Interviewer: What surface of the target does this nanobody cover?

Designer: The target is a PIN domain-containing protein from Streptomycetaceae. The nanobody covers a largely hydrophobic helical face and charged residues on nearby strands. Every structure and binding outcome here is a computed prediction, not a measurement.

Interviewer: The target sequence is: MIGGRILDTTALTAAARGSLYMQALLSIAHQRVIPLLVPTTALSDAYADLKTDAAHALSTIVQFPLLTVAPLDEADARGAGILRANVEGEASTTAGHVAYLAAARQWPVITGDPERLRALYPDIETEALP

The starting binder is: QVQLVETGGGLVQPGGSLKLSCAASGSIFDIDSMGWYRQAPGKQRELVATMLSDGKTLSEDSVKGRFTISRDNAKNTVYLQMNSLKPEDTAVYYCNALRLGDRRTQYWGQGTQVTVSS

Backbone model:
């Protein structure tokens, strides 16, 4: 049984920039009552990447009734950190947070970079942006 | 599992028309959307038009007024009527279906080539 979906930075920026795929996905999630989870670190990274008009659009998207913003609390920080420590090279705090939440919830992640997440959590379920 | 089969691509002169078809088969009961993407050489794939299960449509601005998406529910088939074709419409067109209640959300056809050239 599929629960919800996690949106990473790439999914958030795509939605904010008017991706029709993300518009369809959000509409379907509303119709099917499918919860959406946004890691707060991914939200911060998305705002940093967006121009003013797209940032306003992101703020509207975040008000979506079935969407929850997940904070990076102590337990999540520890779990994200452990995942990051087990890979060679750079692994951002955001990627670790996303991967940790995916592992904890067993929810697929909507992402434009599934290989980055799989490096952190090999069993991660992802749905690549088209 | 959902299988998607496209037909209707081809070569057409500028200003001409084509109608693409995409038939869905398999476990099709709760498909949430069916529609069309395209990918031109060296470009990113983009959504052209899609129809949600409630009949609402989404389409790219560059094709509005020229392309019309429609559905035959009895045949589980979605159509893309493409009128006033331009060279920039040249691409491989892919049928796409979404089913959010499945672990695999996206289903894709094999693609059909549309070429608009003199």
């Amino acid at each position: 049984m599929i629960g919800g979906r996690i949106l990473d930075t790439t999914a958030l920026t795509a939605a904010a920039r008017g991706s029709l795929y993300m518009q369809a996905l959000l509409s379907i999630a509303h119709q099917r009552v499918i919860p959406l989870l946004v890691p707060t670190t991914a939200l911060s990274d998305a705002y940093a990447d967006l121009k003013t008009d797209a940032a306003h659009a992101l703020s509207t998207i975040v008000q979506f009734p079935l969407l929850t913003v997940a904070p990076l609390d102590e337990a999540d920080a520890r779990g994200a950190g452990i995942l990051r420590a087990n890979v060679e090279g750079e692994a951002s705090t955001t990627a670790g947070h996303v991967a940790y939440l995916a592992a904890a919830r067993q929810w697929p992640v909507i992402t434009g970079d599934p290989e980055r997440l799989r490096a952190l959590y090999p069993d991660i379920e992802t749905e690549a942006l088209p | 599992q959902v299988q998607l089969v496209e037909t209707g691509g081809g070569l057409v002169q500028p200003g001409g028309s084509l109608k693409l078809s995409c038939a869905a088969s398999g476990s099709i009961f709760d498909i949430d959307s069916m529609g069309w993407y395209r990918q031109a050489p060296g470009k990113q794939r983009e959504l052209v038009a899609t129809m949600l299960s409630d009949g609402k449509t989404l389409s790219e601005d560059s094709v509005k007024g020229r392309f019309t998406i429609s559905r035959d529910n009895a045949k589980n088939t979605v159509y893309l009527q493409m009128n006033s074709l331009k060279p920039e419409d040249t691409a491989v067109y892919y049928c796409n279906a979404l089913r959010l209640g499945d672990r695999r959300t996206q289903y894709w056809g094999q693609g059909t080539q549309v070429t608009v050239s003199s």

The first candidate changes the binder's glycine 101 to isoleucine, in CDR3. Does that tighten or loosen the complex?

Designer: Gly101 only grazes target Ile2 and Arg32. The edit tightens the modelled complex and is kept. Ile101 packs against target Ile2, probably burying more hydrophobic surface, and binder Asp30 gains a backbone hydrogen bond with target Arg32.

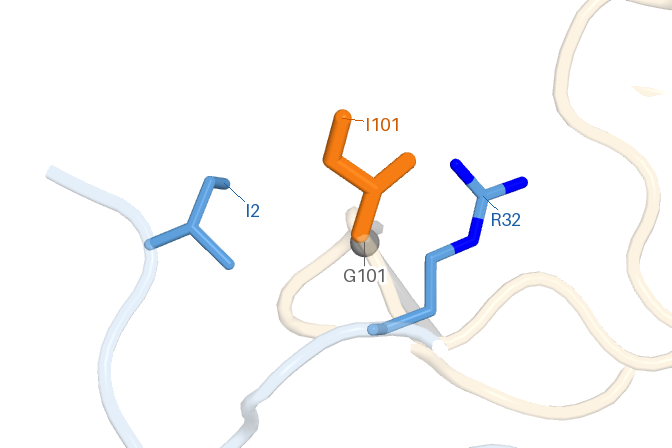
Glycine 101 to isoleucine beside target Ile2 and Arg32, with the old residue gray, the new orange and the target's blue. Here and below, any dashes link polar atoms that lie close in one sampled model; the description keeps to bonds found in a majority of the models.

Interviewer: Where does arginine 103 to phenylalanine, with glutamine 106 to lysine, stand against the best design so far?

Designer: In CDR3, Arg103 forms a salt bridge with target Glu125, while Gln106 hydrogen-bonds to target Tyr21 and the Ala128 backbone. The candidate is predicted to fall far behind. It cannot be placed reliably on the target, so its contacts are unknown, and neither edit can be blamed alone.

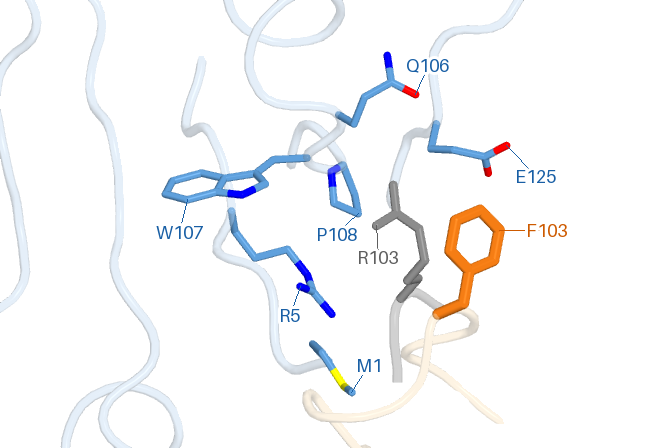
Arginine 103 to phenylalanine, with target residues including Arg5 and Glu125.

Interviewer: How do you rate isoleucine 101 to tryptophan with arginine 104 to histidine?

Designer: Ile101 rests on target Ile2, and Arg104 skims target Glu127. The pair hurts predicted binding. Both replacements keep those contacts, and binder Glu60 gains packing on target Leu20, so the contacts don't explain the loss.

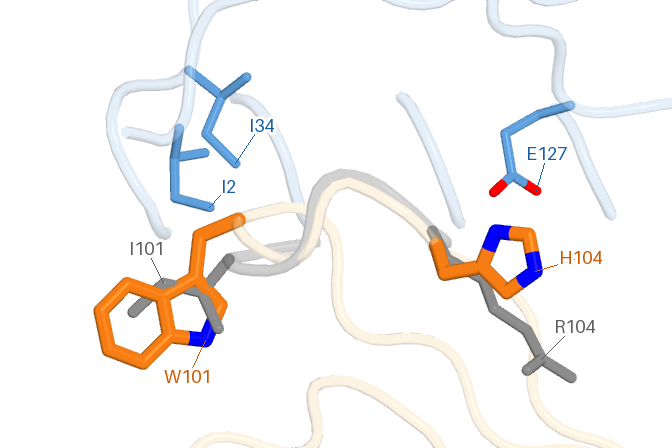
Isoleucine 101 to tryptophan and arginine 104 to histidine, with target Ile2, Ile34 and Glu127.

Interviewer: Should I prioritize leucine 100 to tryptophan?

Designer: Leu100, in CDR3, lies against target Ile28, Ala29 and Ile34, with a backbone hydrogen bond to Arg5. Deprioritize this candidate; predicted binding falls. Trp100 keeps those contacts and adds packing on target Arg5, Leu25 and Leu36. Perhaps the loop, as it stands, accommodates the large ring only with strain.

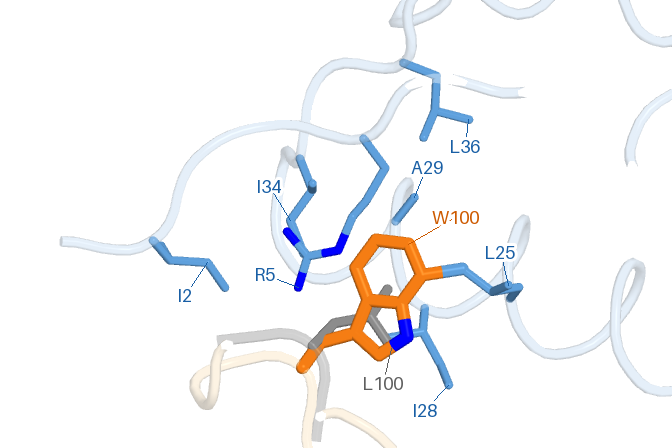
Leucine 100 to tryptophan among target Arg5, Leu25, Ile28, Ile34 and Leu36.

Interviewer: Does serine 33 to methionine, in CDR1, compromise binding?

Designer: Ser33 scarcely reaches target Ile28. The edit is a predicted improvement and carries forward. Met33 spans target Tyr21, Ala24 and Ile28, where a flexible, nonpolar chain plausibly fills space serine leaves empty. Binder Lys56 also gains a hydrogen bond to target Ser27, although binder Asp30 loses a salt bridge to target Arg32.

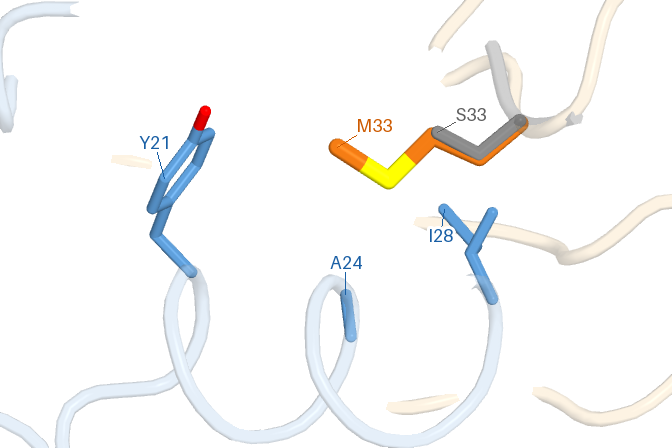
Serine 33 to methionine, with target Tyr21, Ala24 and Ile28.

Interviewer: Is the complex tighter or looser with leucine 52 to tryptophan, in CDR2?

Designer: Leu52 sits against target Ile28. The modelled complex becomes far looser. The binder shifts, and Trp52 covers target Tyr21, Ala24, Leu25 and Ile28 while binder Met33 loses its packing. The two side chains seem to compete for one patch.

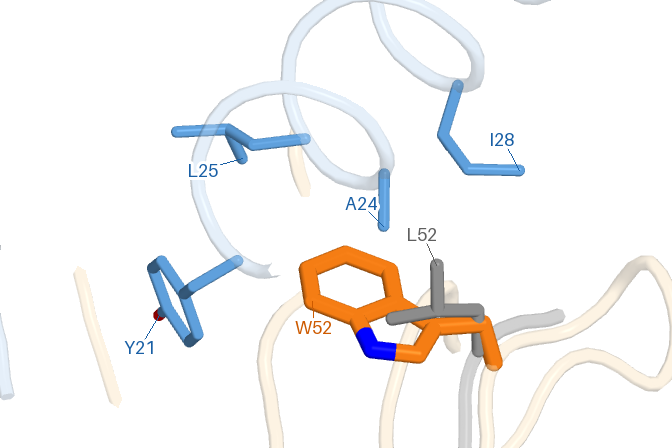
Leucine 52 to tryptophan near target Tyr21, Ala24, Leu25 and Ile28, with the old binder overlaid on the new pose.

Interviewer: Where does arginine 104 to serine stand?

Designer: In the best design so far, Arg104 now hydrogen-bonds to target Tyr21 and the Ala128 backbone, and holds Glu127 through packing and a backbone hydrogen bond. The candidate lands far behind in the prediction. Ser104 makes no lasting contact, probably being too short, and binder Leu98 and Asp102 lose their contacts with target Tyr21 and Arg5, respectively.

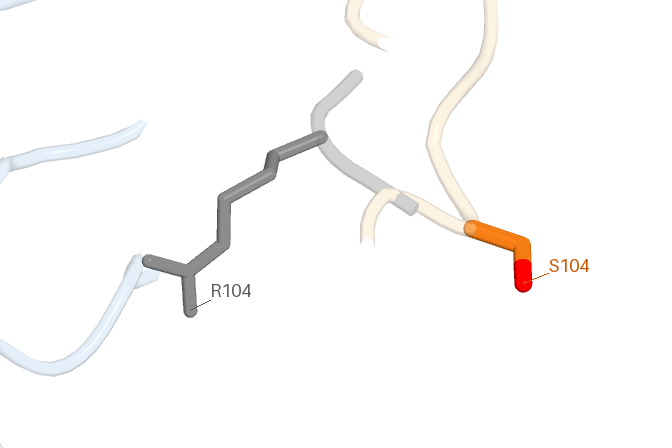
Arginine 104 to serine, with the old binder overlaid on the new pose and no target residue near enough to draw.

Interviewer: Does leucine 100 to tryptophan with isoleucine 101 to glycine help or hurt?

Designer: Leu100 now touches target Arg5, Leu25, Ile28 and Ile34, and Ile101 meets target Ile2. The pair helps predicted binding, and both edits stay. Trp100 keeps that leucine's packing, adds target Ala29 and Ile110, and makes a hydrogen bond to Glu127 and a backbone one with Arg32. Gly101 takes over the backbone bond to target Arg5. Since tryptophan fares worse beside Ile101, glycine's flexibility may let the ring settle, though binder Met33 is also new since that candidate.

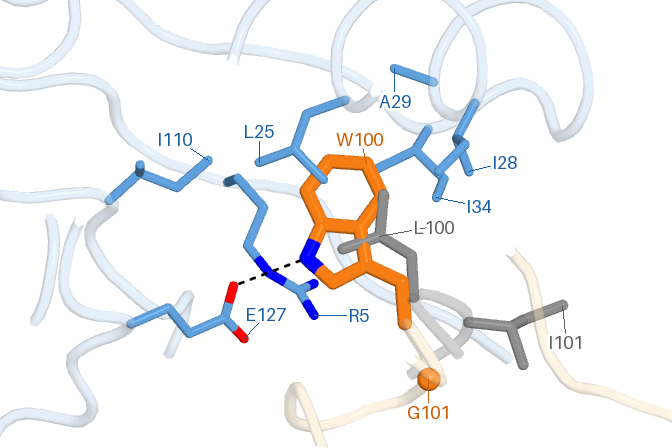
Leucine 100 to tryptophan and isoleucine 101 to glycine, with target residues including Arg5, Ile28, Ile110 and Glu127.

Interviewer: Is leucine 98 to phenylalanine with arginine 103 to lysine worth prioritizing?

Designer: In CDR3, Leu98 leans on target Tyr21, and Arg103 pairs with target Glu125. No, expected binding falls. Phe98 additionally reaches target Leu25 and Ile28, but Lys103 loses the salt bridge despite keeping the charge. That loss may outweigh the added packing, though the edits aren't tested separately.

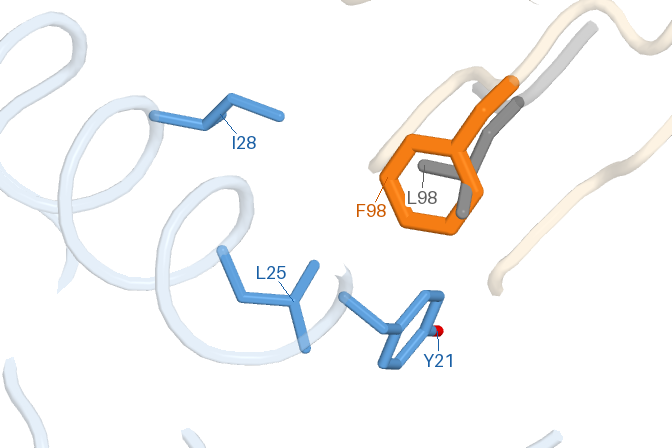
Leucine 98 to phenylalanine, with target Tyr21, Leu25 and Ile28.

Interviewer: Does aspartate 102 to methionine compromise binding?

Designer: Asp102, in CDR3, brushes the target's N-terminus, Arg5 and Pro108. The candidate roughly matches the best design so far in predicted binding and isn't kept. Met102 also makes only glancing contacts, suggesting a peripheral position.

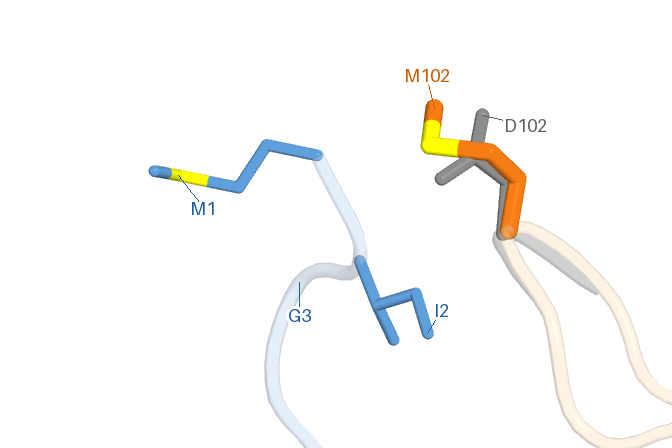
Aspartate 102 to methionine, with target Met1, Ile2 and Gly3.

Interviewer: Do serine 53 to threonine and serine 59 to aspartate together tighten or loosen the complex?

Designer: These CDR2 serines graze target Gln31 and Leu20, respectively. Modelled binding is about unchanged, so the serines stay. Their replacements remain just as marginal, and binder Asp54 loses its packing on target Gln31 at little apparent cost.

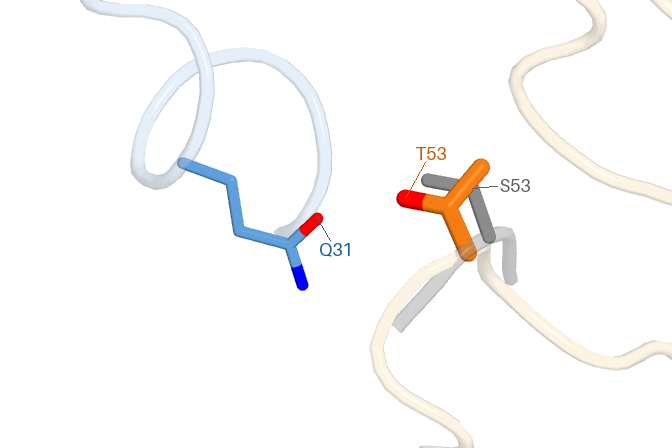
Serine 53 to threonine, with target Gln31.

Interviewer: Where does serine 59 to alanine stand?

Designer: Ser59 has only that light touch on target Leu20. The candidate is predicted to be level and isn't adopted. Ala59 touches just as lightly, so the hydroxyl seems dispensable.

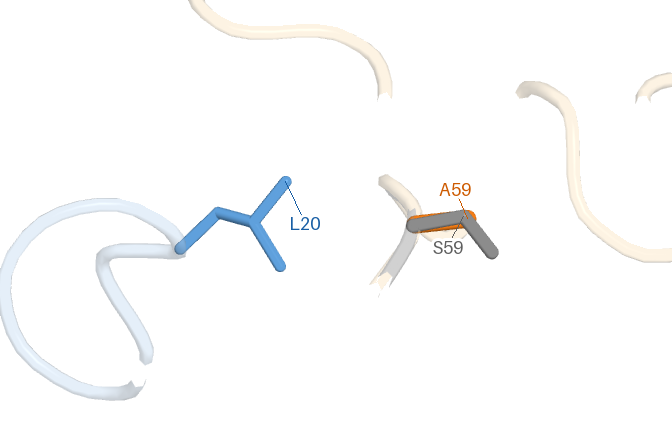
Serine 59 to alanine, with target Leu20.

Interviewer: How do you rate aspartate 32 to tyrosine, in CDR1?

Designer: Binder Asp32 packs against target Ile28 and Arg32, forming a salt bridge with the latter. The edit hurts in the model. Tyr32 keeps the packing but offers a hydrogen bond, probably a poor substitute for paired charges. The bonds from binder Lys56 to target Ser27 and binder Trp100 to target Arg32 also disappear.

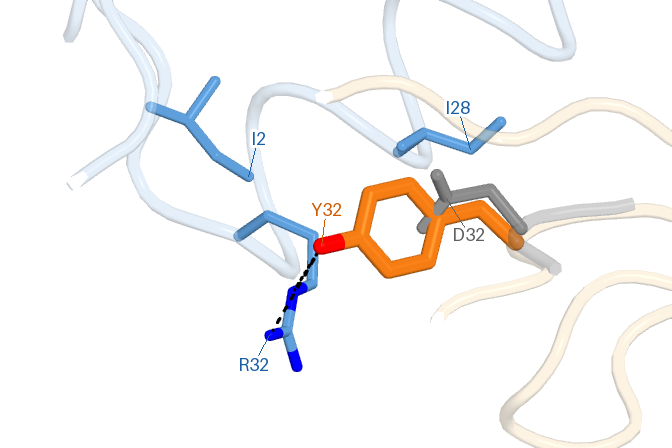
Aspartate 32 to tyrosine, with target Ile2, Ile28 and Arg32.

Interviewer: Should I prioritize arginine 104 to glycine?

Designer: Arg104 still links target Tyr21, Glu127 and Ala128. No, predicted binding falls sharply. Gly104 retains only the backbone bond to target Glu127, and binder Leu98 again loses target Tyr21. As with serine, the likely cause is losing arginine's long, hydrogen-bonding side chain.

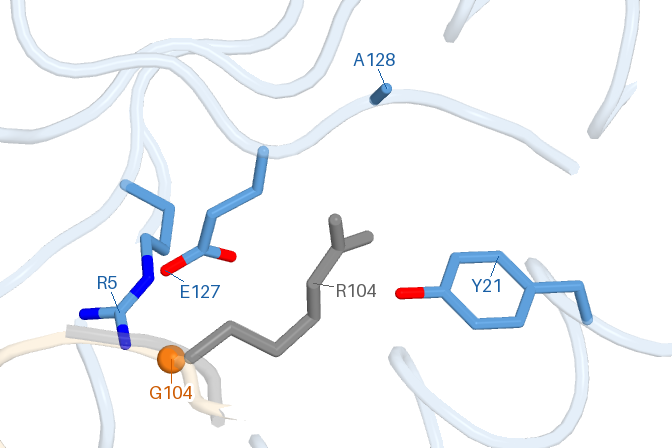
Arginine 104 to glycine, with target Arg5, Tyr21, Glu127 and Ala128.

Interviewer: Does lysine 56 to arginine with aspartate 102 to leucine compromise binding?

Designer: Lys56, in CDR2, hydrogen-bonds to target Ser27, and Asp102 skims the target's N-terminus. No, predicted binding is about the same, and neither edit is kept. Arg56 only brushes target Ser27 and Gln31, Leu102 stays peripheral, and binder Asp54 loses its hydrogen bond to target Gln31. These polar contacts may contribute little.

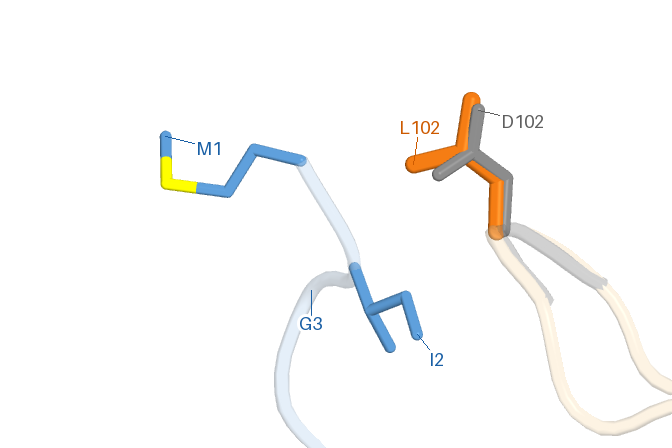
Aspartate 102 to leucine, with target Met1, Ile2 and Gly3.

Interviewer: Which design is best overall?

Designer: The one carrying serine 33 to methionine and leucine 100 to tryptophan, with glycine restored at 101. It is predicted to bind far better than the start, with a confidently modelled interface. Its sequence is: QVQLVETGGGLVQPGGSLKLSCAASGSIFDIDMMGWYRQAPGKQRELVATMLSDGKTLSEDSVKGRFTISRDNAKNTVYLQMNSLKPEDTAVYYCNALRWGDRRTQYWGQGTQVTVSS

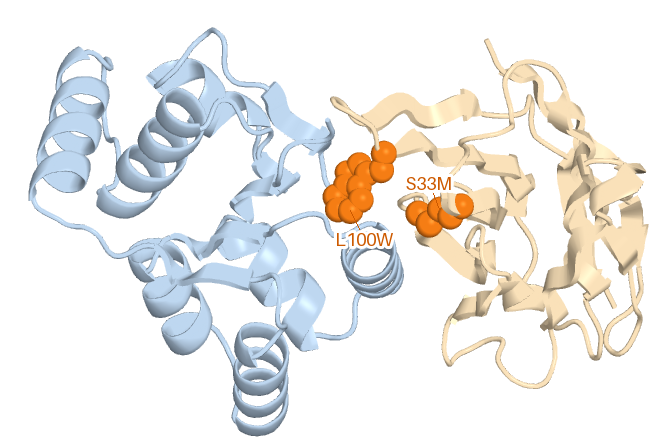
The final complex, with the target pale blue, the binder pale orange and side chains that differ from the start as orange spheres.

Interviewer: So what does this target want from a binder?

Designer: The predictions favor hydrophobic side chains fitted to the target's helical face around Tyr21 and Ile28: binder Met33, Leu52, and Trp100 with a flexible Gly101 beside it. Around them, they favor binder Asp32 pairing with target Arg32, binder Arg103 pairing with target Glu125, and binder Arg104 reaching target Tyr21, Glu127 and Ala128.

They disfavor shrinking binder position 104 to serine or glycine, crowding position 52 with tryptophan, placing Trp100 beside Ile101, and giving up those salt bridges. The edits tried at binder positions 53, 56, 59 and 102 make little predicted difference.